Designing a nanobody against an actinomycete glutaredoxin family protein

The target is a glutaredoxin family protein from Actinomycetes, possibly a single domain of it: MGNVSATQKTPVVTLMTRAGCPSCATAQTALEAILADYGLTLQVHDVDQLAGDGDPQPRAEYGDRVPVILLDGAEHGYWEVDEDRLRADLHARR

The starting binder is a nanobody (VHH), numbered sequentially along its chain: QVQLVESGGGLVQAGGSLRLSCAVSGRILSLFAHGWFRQAPGKEREFVAGIRAFTGRTYVADSAKGRFTISRDNAKNSVYLQMDSLKPEDTALYYCAAEVANSNYDVIEDGDDNYWGQGTQVTVSS

The two are predicted to dock like this:
């Protein structure tokens, strides 16, 4: 089994969310369960809170489509978690 | 994939100023911690200045304090390093770097797995 680059990359999975969003809560639970298998912590950001803290750019980009899932800063999906594709991409980065 | 392109380097006399630019190709600039690093011949790469993800709070190395300022322009997808009061010891290849913010890091660290530009040369003559 090769360990060619396994120690150089820790993927970052981010969920953009809003308060009062039942599909966001569902996505968060699903992502946390998936990421636990990889020893990863989900990064969760509320787009309205970010805007209130002085960074409105995530709300402008993602706010109408939450929940939005990002992998390493690039949009991976939105609304529902595609578990098979996410796992495949996480394996590819190990 | 995020790509970083530095510009603005050149030859300048001691006491002079330069402004380095880092054009960032990607979606949301504030999702990343950014920084400038430099490497002189025969030396290890060293941190110069950084800007935190999201809030954009800045910090600089002791050697650059009071002389260099990092900034971010989300509308132009660019990060800048304003260098004033330049000294010959500032001569180096300057690199822009980016790292996706996570719960352990909203500040950039020196790591080979960061997104890195190819660098822009700054040469300060006496």
């Amino acid at each position: 089994m090769g360990n060619v680059s396994a120690t150089q990359k820790t993927p970052v999975v981010t969920l953009m969310t809003r308060a009062g969003c039942p599909s966001c809560a569902t996505a968060q639970t699903a992502l946390e369960a998936i990421l636990a298998d990889y020893g990863l912590t989900l990064q969760v950001h509320d787009v309205d809170q970010l805007a209130g803290d002085g960074d409105p750019q995530p709300r402008a980009e993602y706010g109408d489509r939450v929940p939005v899932i990002l992998l390493d800063g690039a949009e991976h999906g939105y609304w529902e978690v595609d578990e098979d594709r996410l796992r495949a991409d996480l394996h590819a980065r190990r | 994939q995020v790509q970083l392109v530095e510009s603005g380097g050149g030859l300048v006399q001691a006491g002079g100023s330069l402004r380095l630019s880092c054009a960032v190709s990607g979606r949301i600039l504030s999702l990343f911690a950014h920084g400038w690093f430099r490497q002189a011949p025969g030396k290890e790469r060293e941190f110069v200045a950084g800007i935190r993800a999201f809030t954009g709070r800045t910090y600089v190395a002791d050697s650059a304090k009071g002389r260099f300022t990092i900034s971010r322009d989300n509308a132009k997808n660019s990060v800048y390093l304003q260098m004033d009061s330049l000294k010959p010891e500032d001569t180096a290849l300057y690199y822009c770097a980016a790292e996706v913010a996570n719960s352990n890091y909203d500040v950039i660290e020196d790591g080979d797995d960061n997104y890195w530009g190819q660098g822009t040369q700054v040469t300060v003559s006496s």

All structures and effects on binding described here are computed, not observed in experiments.

The first replacement, I28→V in the binder's CDR1, is predicted to render the binder more potent. Isoleucine packs against Q57, E61 and Y62 in a helical part of the target, and valine reaches the same residues. Both are branched and nonpolar, but valine is one carbon smaller and may fit more comfortably, although the unchanged contacts do not establish this. The variant becomes the best design so far.

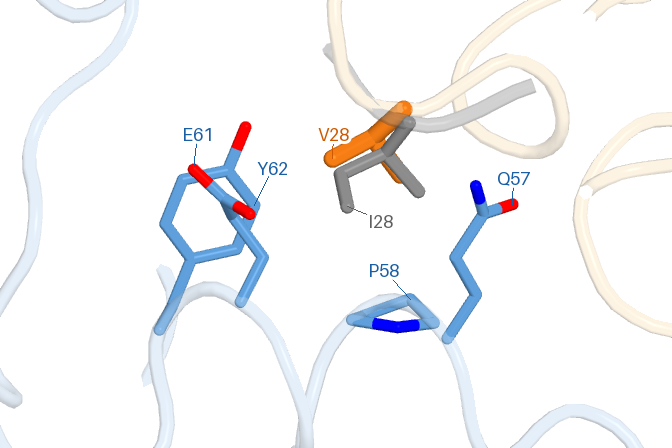
I28→V beside target residues Q57, P58, E61 and Y62, with the old side chain in gray, the new one in orange and the target's residues in blue. These views use one predicted model apiece and draw its polar contacts as dashes; some don't hold up in repeat predictions, and the text doesn't count them.

Benchmarked against the best design so far, the CDR1 variant F32→Y ranks about equally for predicted binding. Phenylalanine only grazes the target loop at D72 and G73, and tyrosine does likewise, its added hydroxyl finding no steady partner. The binder's neighboring L31 gains contact with target L70, to no clear benefit. The replacement is not kept.

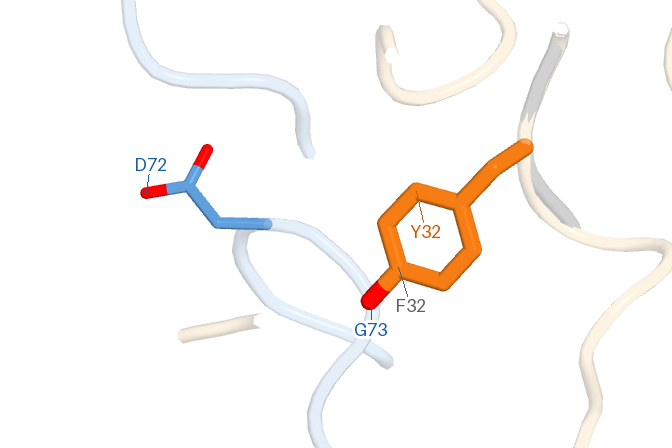
F32→Y near target residues D72 and G73.

The next variant combines L31→F in CDR1, R52→K in CDR2 and D112→E in CDR3. On this prediction, they would make binding far weaker. Beforehand, L31 rests on target G73, while R52 and D112 have no steady contact with the target. Afterward, the binder cannot be placed reliably, so there are no new contacts to inspect. Position 31 is the natural suspect, but this variant cannot separate the three replacements, and all are discarded.

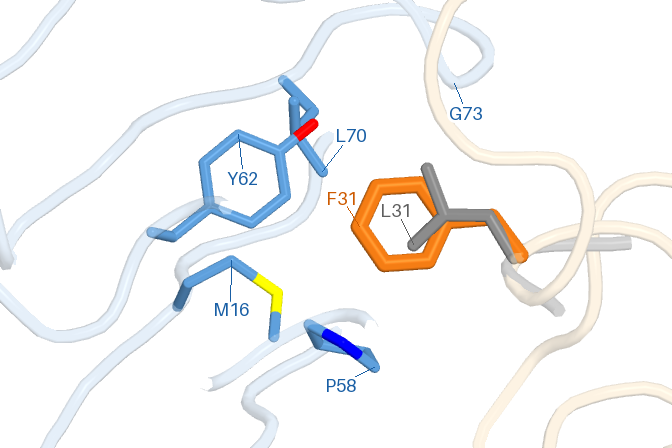
L31→F with target residues M16, P58, Y62, L70 and G73.

Evaluated alone, L31→F greatly hurts predicted binding. The leucine that lies against target G73 gives way to a larger, rigid ring, and again no dependable complex emerges. Glycine has no side chain, so a residue packed on it sits close to the target's backbone and probably has little room to grow. This replacement is sufficient for a large loss, and leucine stays.

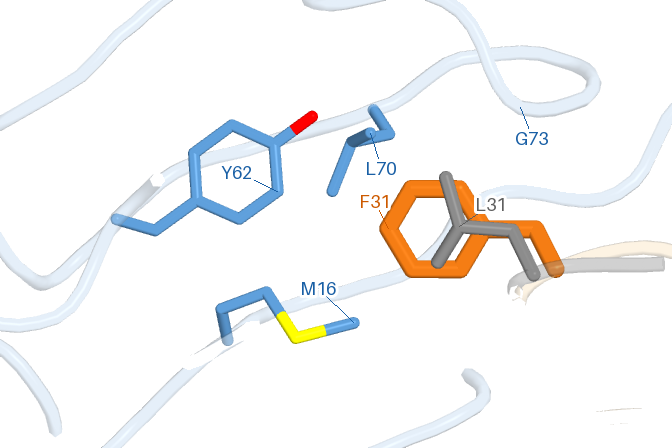
L31→F with target residues M16, Y62, L70 and G73.

Together, V28→T in CDR1 and S103→E and D112→E in CDR3 are expected to render the binder less potent. Threonine has valine's shape, with a hydroxyl in place of a methyl group. It still packs on target Q57 and Y62 and adds a hydrogen bond to Y62, but loses E61. Binder position 103 keeps its backbone hydrogen bond to target Q43, and E112 merely brushes target T7. Poorer nonpolar packing at position 28 is a plausible cause, though it is not isolated. None of the three is kept.

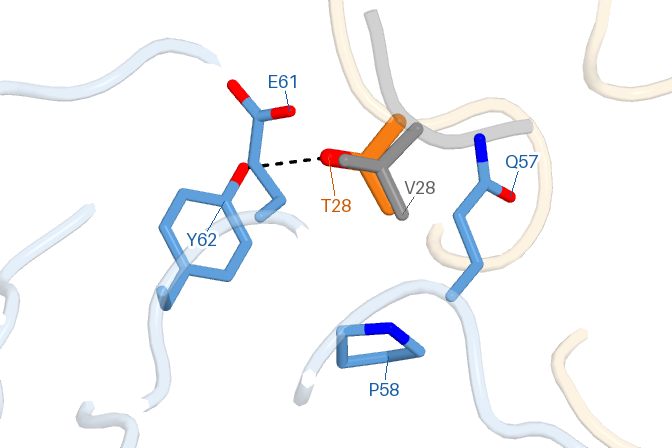
V28→T with target residues Q57, P58, E61 and Y62.

Compared with the best design so far, the variant pairing L31→F with F32→Y ranks far lower for predicted binding. These adjacent CDR1 positions previously faced the target loop at D72 and G73, but now the model finds no convincing placement for the binder. The tyrosine, roughly neutral alone, does not rescue the phenylalanine at position 31, and the pair is dropped.

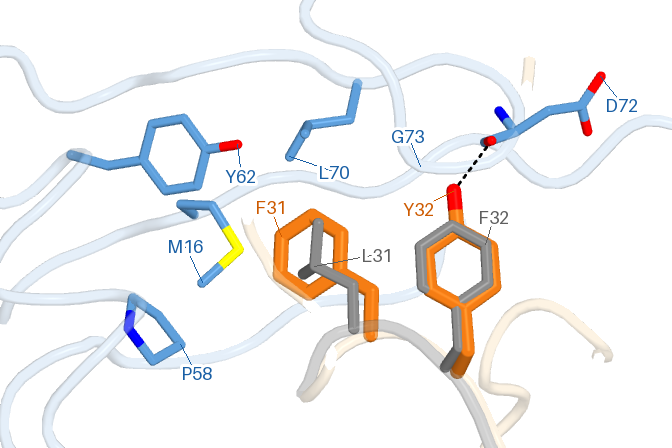
L31→F and F32→Y with target residues M16, P58, Y62, L70, D72 and G73.

According to the prediction, L31→P would make binding weaker. Proline packs on target L70 in place of the leucine's contact with G73. Other binder residues adjust: the backbone of L29 hydrogen-bonds to target Q57, S30 packs on target P58, and framework residue N74 loses its hydrogen bond to Q57. Proline is shorter than leucine and constrains the backbone, which may explain the rearrangement. Since phenylalanine also fares poorly, the site seems to require a particular shape as well as nonpolar character. Leucine is retained.

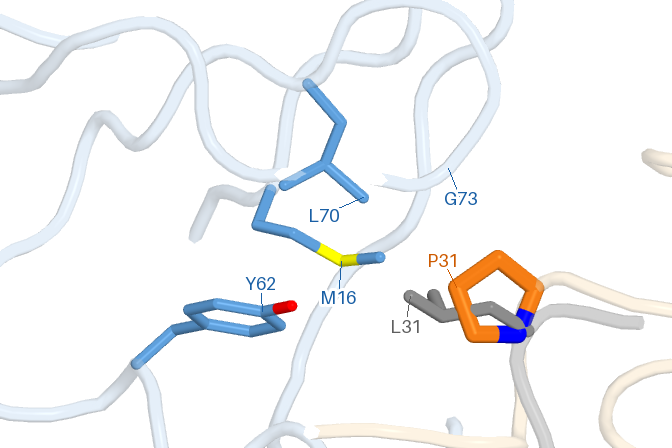
L31→P with target residues M16, Y62, L70 and G73.

Binding is next evaluated for L31→F with D112→E, a pair that is predicted to hurt it severely. The binder's L31 had packed on target G73 and its D112 had no lasting contact, and the variant yields no trustworthy complex. Because L31→F does the same alone, the result says little about glutamate at position 112. Neither replacement is carried forward.

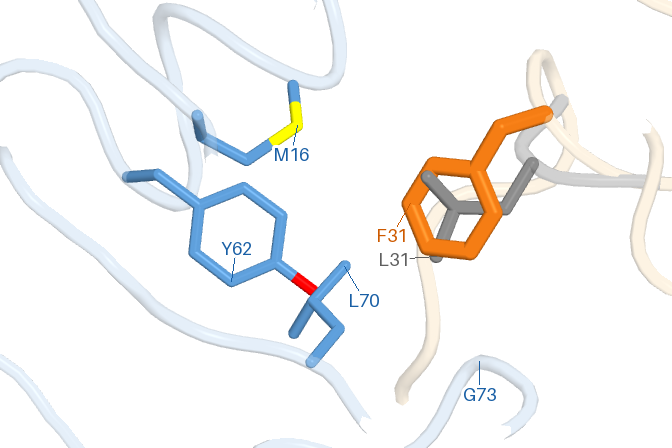
L31→F with target residues M16, Y62, L70 and G73.

In the model, F54→I in CDR2 with D112→F and D113→G in CDR3 renders the binder far less potent. The F54 ring spans target H45, L50 and P58, whereas isoleucine reaches only H45 and L50. Glycine gives up the packing and backbone hydrogen bond that D113 made with target K9. F112 takes over both and also packs on target V4.

Elsewhere, the binder's E99 gains a salt bridge to K9 and its N102 packs on target Q43, but its S30 and N74 lose their hydrogen bonds to target Q57. Reduced contact around Q57 and P58 may outweigh the gains, and glycine may loosen CDR3, but no single replacement can be blamed. The variant is set aside.

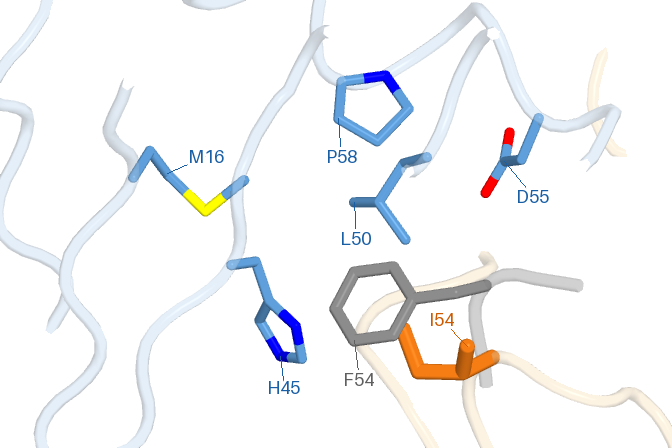
F54→I with target residues M16, H45, L50, D55 and P58.

Set against the best design so far, the variant with L29→I in CDR1 and N102→T and S103→D in CDR3 ranks higher for predicted binding. L29 had lightly touched target Q57, while isoleucine makes no steady contact, and the binder's S30 loses its hydrogen bonds to Q57. T102 keeps the asparagine's packing on target V12 but not its hydrogen bond to target Q43. D103 only skims Q43, to which the serine's backbone was hydrogen-bonded.

These changes are mostly losses and do not explain the improvement. Threonine's methyl group may suit the nonpolar V12, but the credit belongs to the three replacements jointly. All are carried forward in the new best design so far.

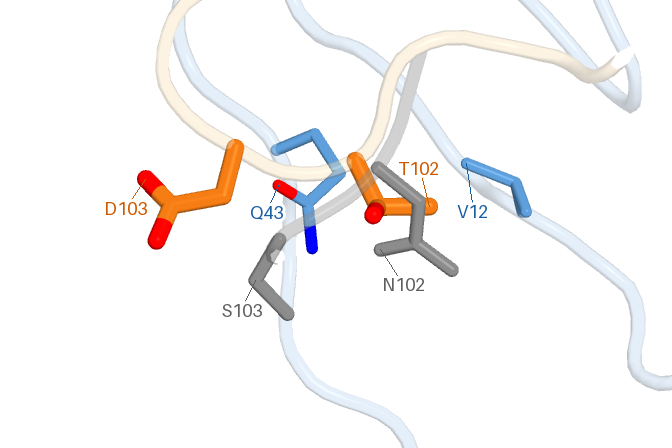
N102→T and S103→D with target residues V12 and Q43.

On the next prediction, F32→Y in CDR1 together with E99→R in CDR3 would make binding stronger. In this background F32 packs on target G73, and tyrosine instead hydrogen-bonds to the backbone of target D72, which phenylalanine's side chain cannot do. Position 99 reverses its charge but has no steady target contact before or after. The binder's D113 shifts from target K9 to a hydrogen bond with the backbone of target T10.

The tyrosine's bond may contribute, as may a more positive binder facing an acidic target. However, F32→Y alone was about neutral in the earlier background and E99→R is untested alone, so neither can claim the gain. Both enter the best design so far.

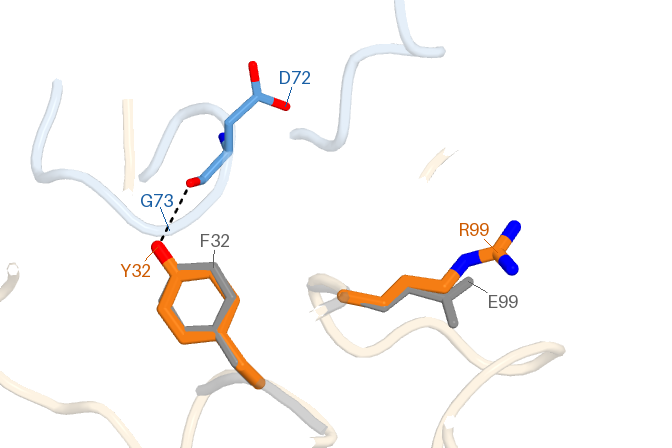
F32→Y and E99→R, with target residues D72 and G73.

When evaluated together, the CDR3 replacements D103→Q and D112→L neither help nor hurt predicted binding appreciably. In the best design so far, D103 is modelled with a backbone hydrogen bond to target Q43, and glutamine preserves it, as expected for a bond that does not use the binder's side chain. D112 grazes target K9, and leucine makes similarly faint contact with A6 and K9. Both positions appear tolerant, and the aspartates remain.

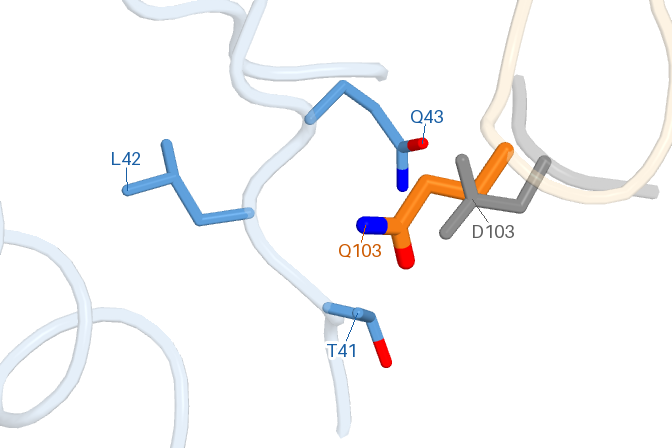
D103→Q with target residues T41, L42 and Q43.

S30→I in CDR1 is predicted to render the binder far less potent. Serine hydrogen-bonds to D55 in a target loop. Isoleucine packs on D55 and P58 but has no hydroxyl to offer the carboxylate. The binder's adjacent L31 also leaves target L70 and G73 for M16. The replacement probably costs twice, by covering a charged group with a nonpolar one and by displacing an important neighbor. Serine is kept.

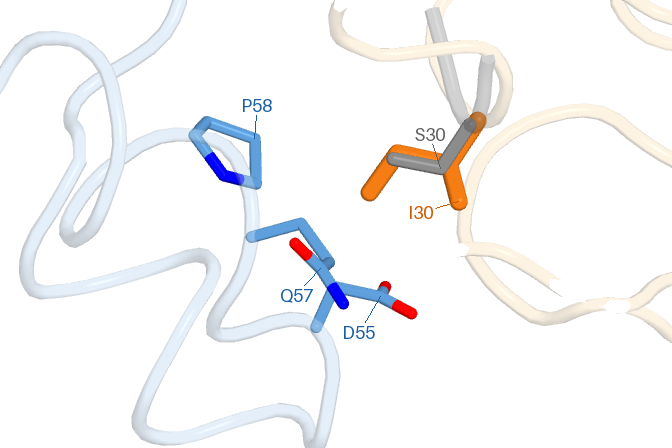
S30→I with target residues D55, Q57 and P58.

Benchmarked against the best design so far, the CDR3 variant Y115→R ranks about level for predicted binding. Tyrosine packs on target K9, whose long side chain offers a surface for the ring. Arginine instead packs on target A6 and hydrogen-bonds to the backbone of target S5, while the binder's D113 gains a bond to the backbone of K9. One set of contacts near the target's N-terminus seems to substitute for another, and the tyrosine stays.

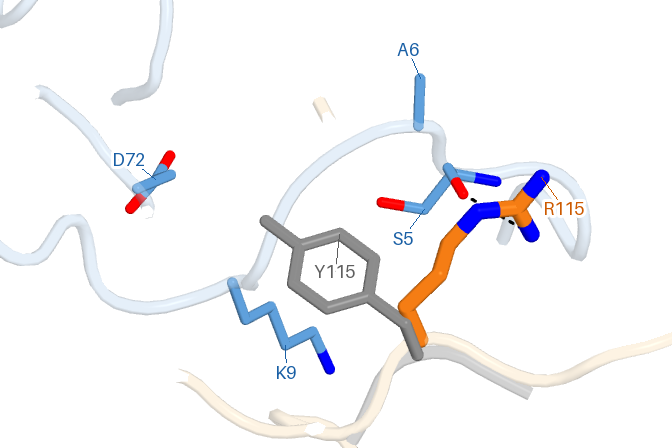
Y115→R with target residues S5, A6, K9 and D72.

On this prediction, S30→T would leave binding essentially no different. Threonine keeps the serine's hydrogen bond to target D55 and adds packing on D55 and Q57. The comparison with isoleucine is instructive: both branch close to the backbone, but only threonine has a hydroxyl, and it is the smaller. A compact hydrogen-bond donor is probably what this site needs. With no clear gain, the replacement is not adopted.

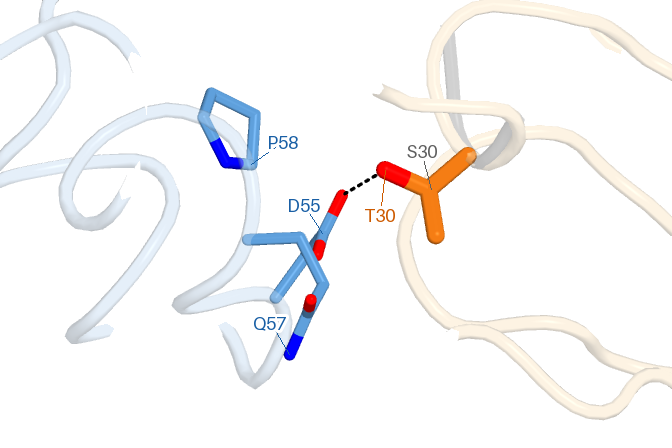
S30→T with target residues D55, Q57 and P58.

Binding is also evaluated for N114→D in CDR3, which has little predicted effect either way. Asparagine makes only glancing contact with target K9. With aspartate, the binder's backbone hydrogen-bonds to K9 at both positions 114 and 112. The new negative charge forms no salt bridge with the lysine, and the added bonds may simply replace ones to water. Asparagine remains.

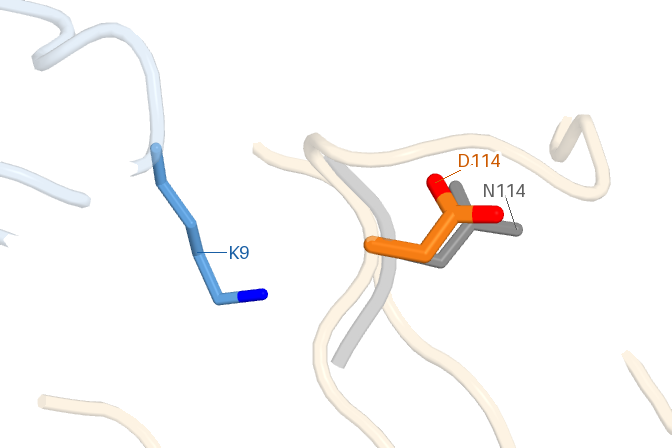
N114→D beside target residue K9.

D113→E in CDR3 is expected to render the binder neither more nor less potent. Aspartate hydrogen-bonds to the backbone of target T10. The longer glutamate keeps that bond, adds another to T10 and packs on K9 and T10. Once more, extra contact with this target loop brings no clear reward, perhaps because a longer side chain loses more freedom on binding. The replacement is not kept.

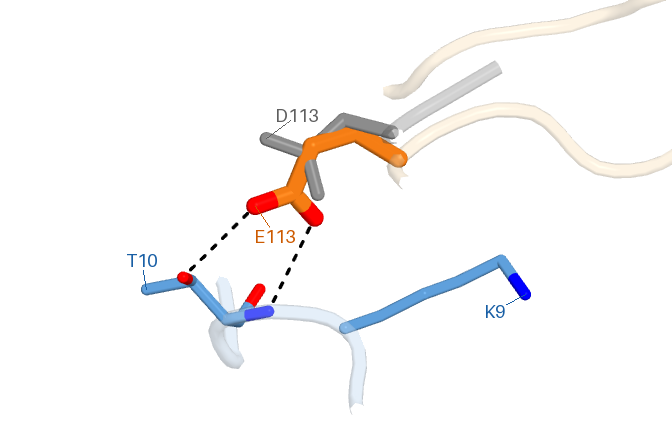
D113→E with target residues K9 and T10.

The best design overall carries I28→V, L29→I, F32→Y, E99→R, N102→T and S103→D. It is predicted to bind far better than the starting nanobody, and its interface is modelled with confidence.

Its sequence is: QVQLVESGGGLVQAGGSLRLSCAVSGRVISLYAHGWFRQAPGKEREFVAGIRAFTGRTYVADSAKGRFTISRDNAKNSVYLQMDSLKPEDTALYYCAARVATDNYDVIEDGDDNYWGQGTQVTVSS

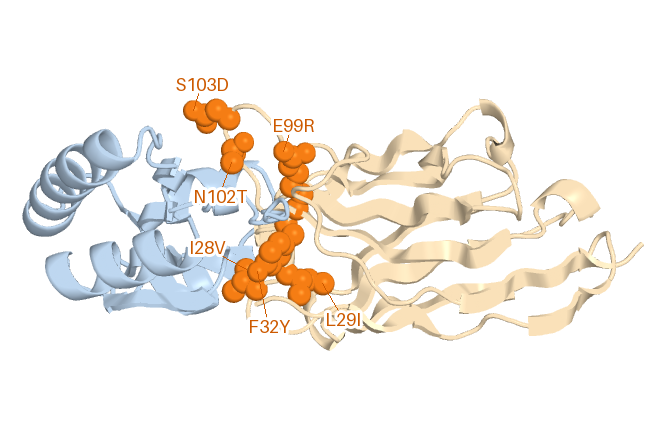
The final complex, with the target in pale blue, the binder in pale orange and the side chains that differ from the start as orange spheres.

Against this target, the predictions favor a closely fitted CDR1. Binder position 28 suits a small, branched, nonpolar side chain against target Q57, P58, E61 and Y62, with the binder's R27 forming a salt bridge to E61 and its N74 packing on Q57. Position 30 needs a small hydroxyl-bearing residue, serine or threonine, for target D55. Position 31 does best with leucine against target L70 and G73, and tyrosine at position 32 can reach the backbone of target D72. In CDR2, the aromatic F54 covers target H45, L50 and P58, although its importance is not tested separately.

In CDR3, the favored design packs the compact V100 on target V12 and D72, and T102 on V12 and Q43. Position 103 binds Q43 through its backbone and appears to accept different polar side chains. Binder positions 112 to 115, near target K9 and T10, tolerate several replacements without a predicted gain. The predictions argue most clearly against phenylalanine or proline at position 31 and isoleucine at position 30, and less directly against threonine at position 28 or the combined loss of F54, D112 and D113.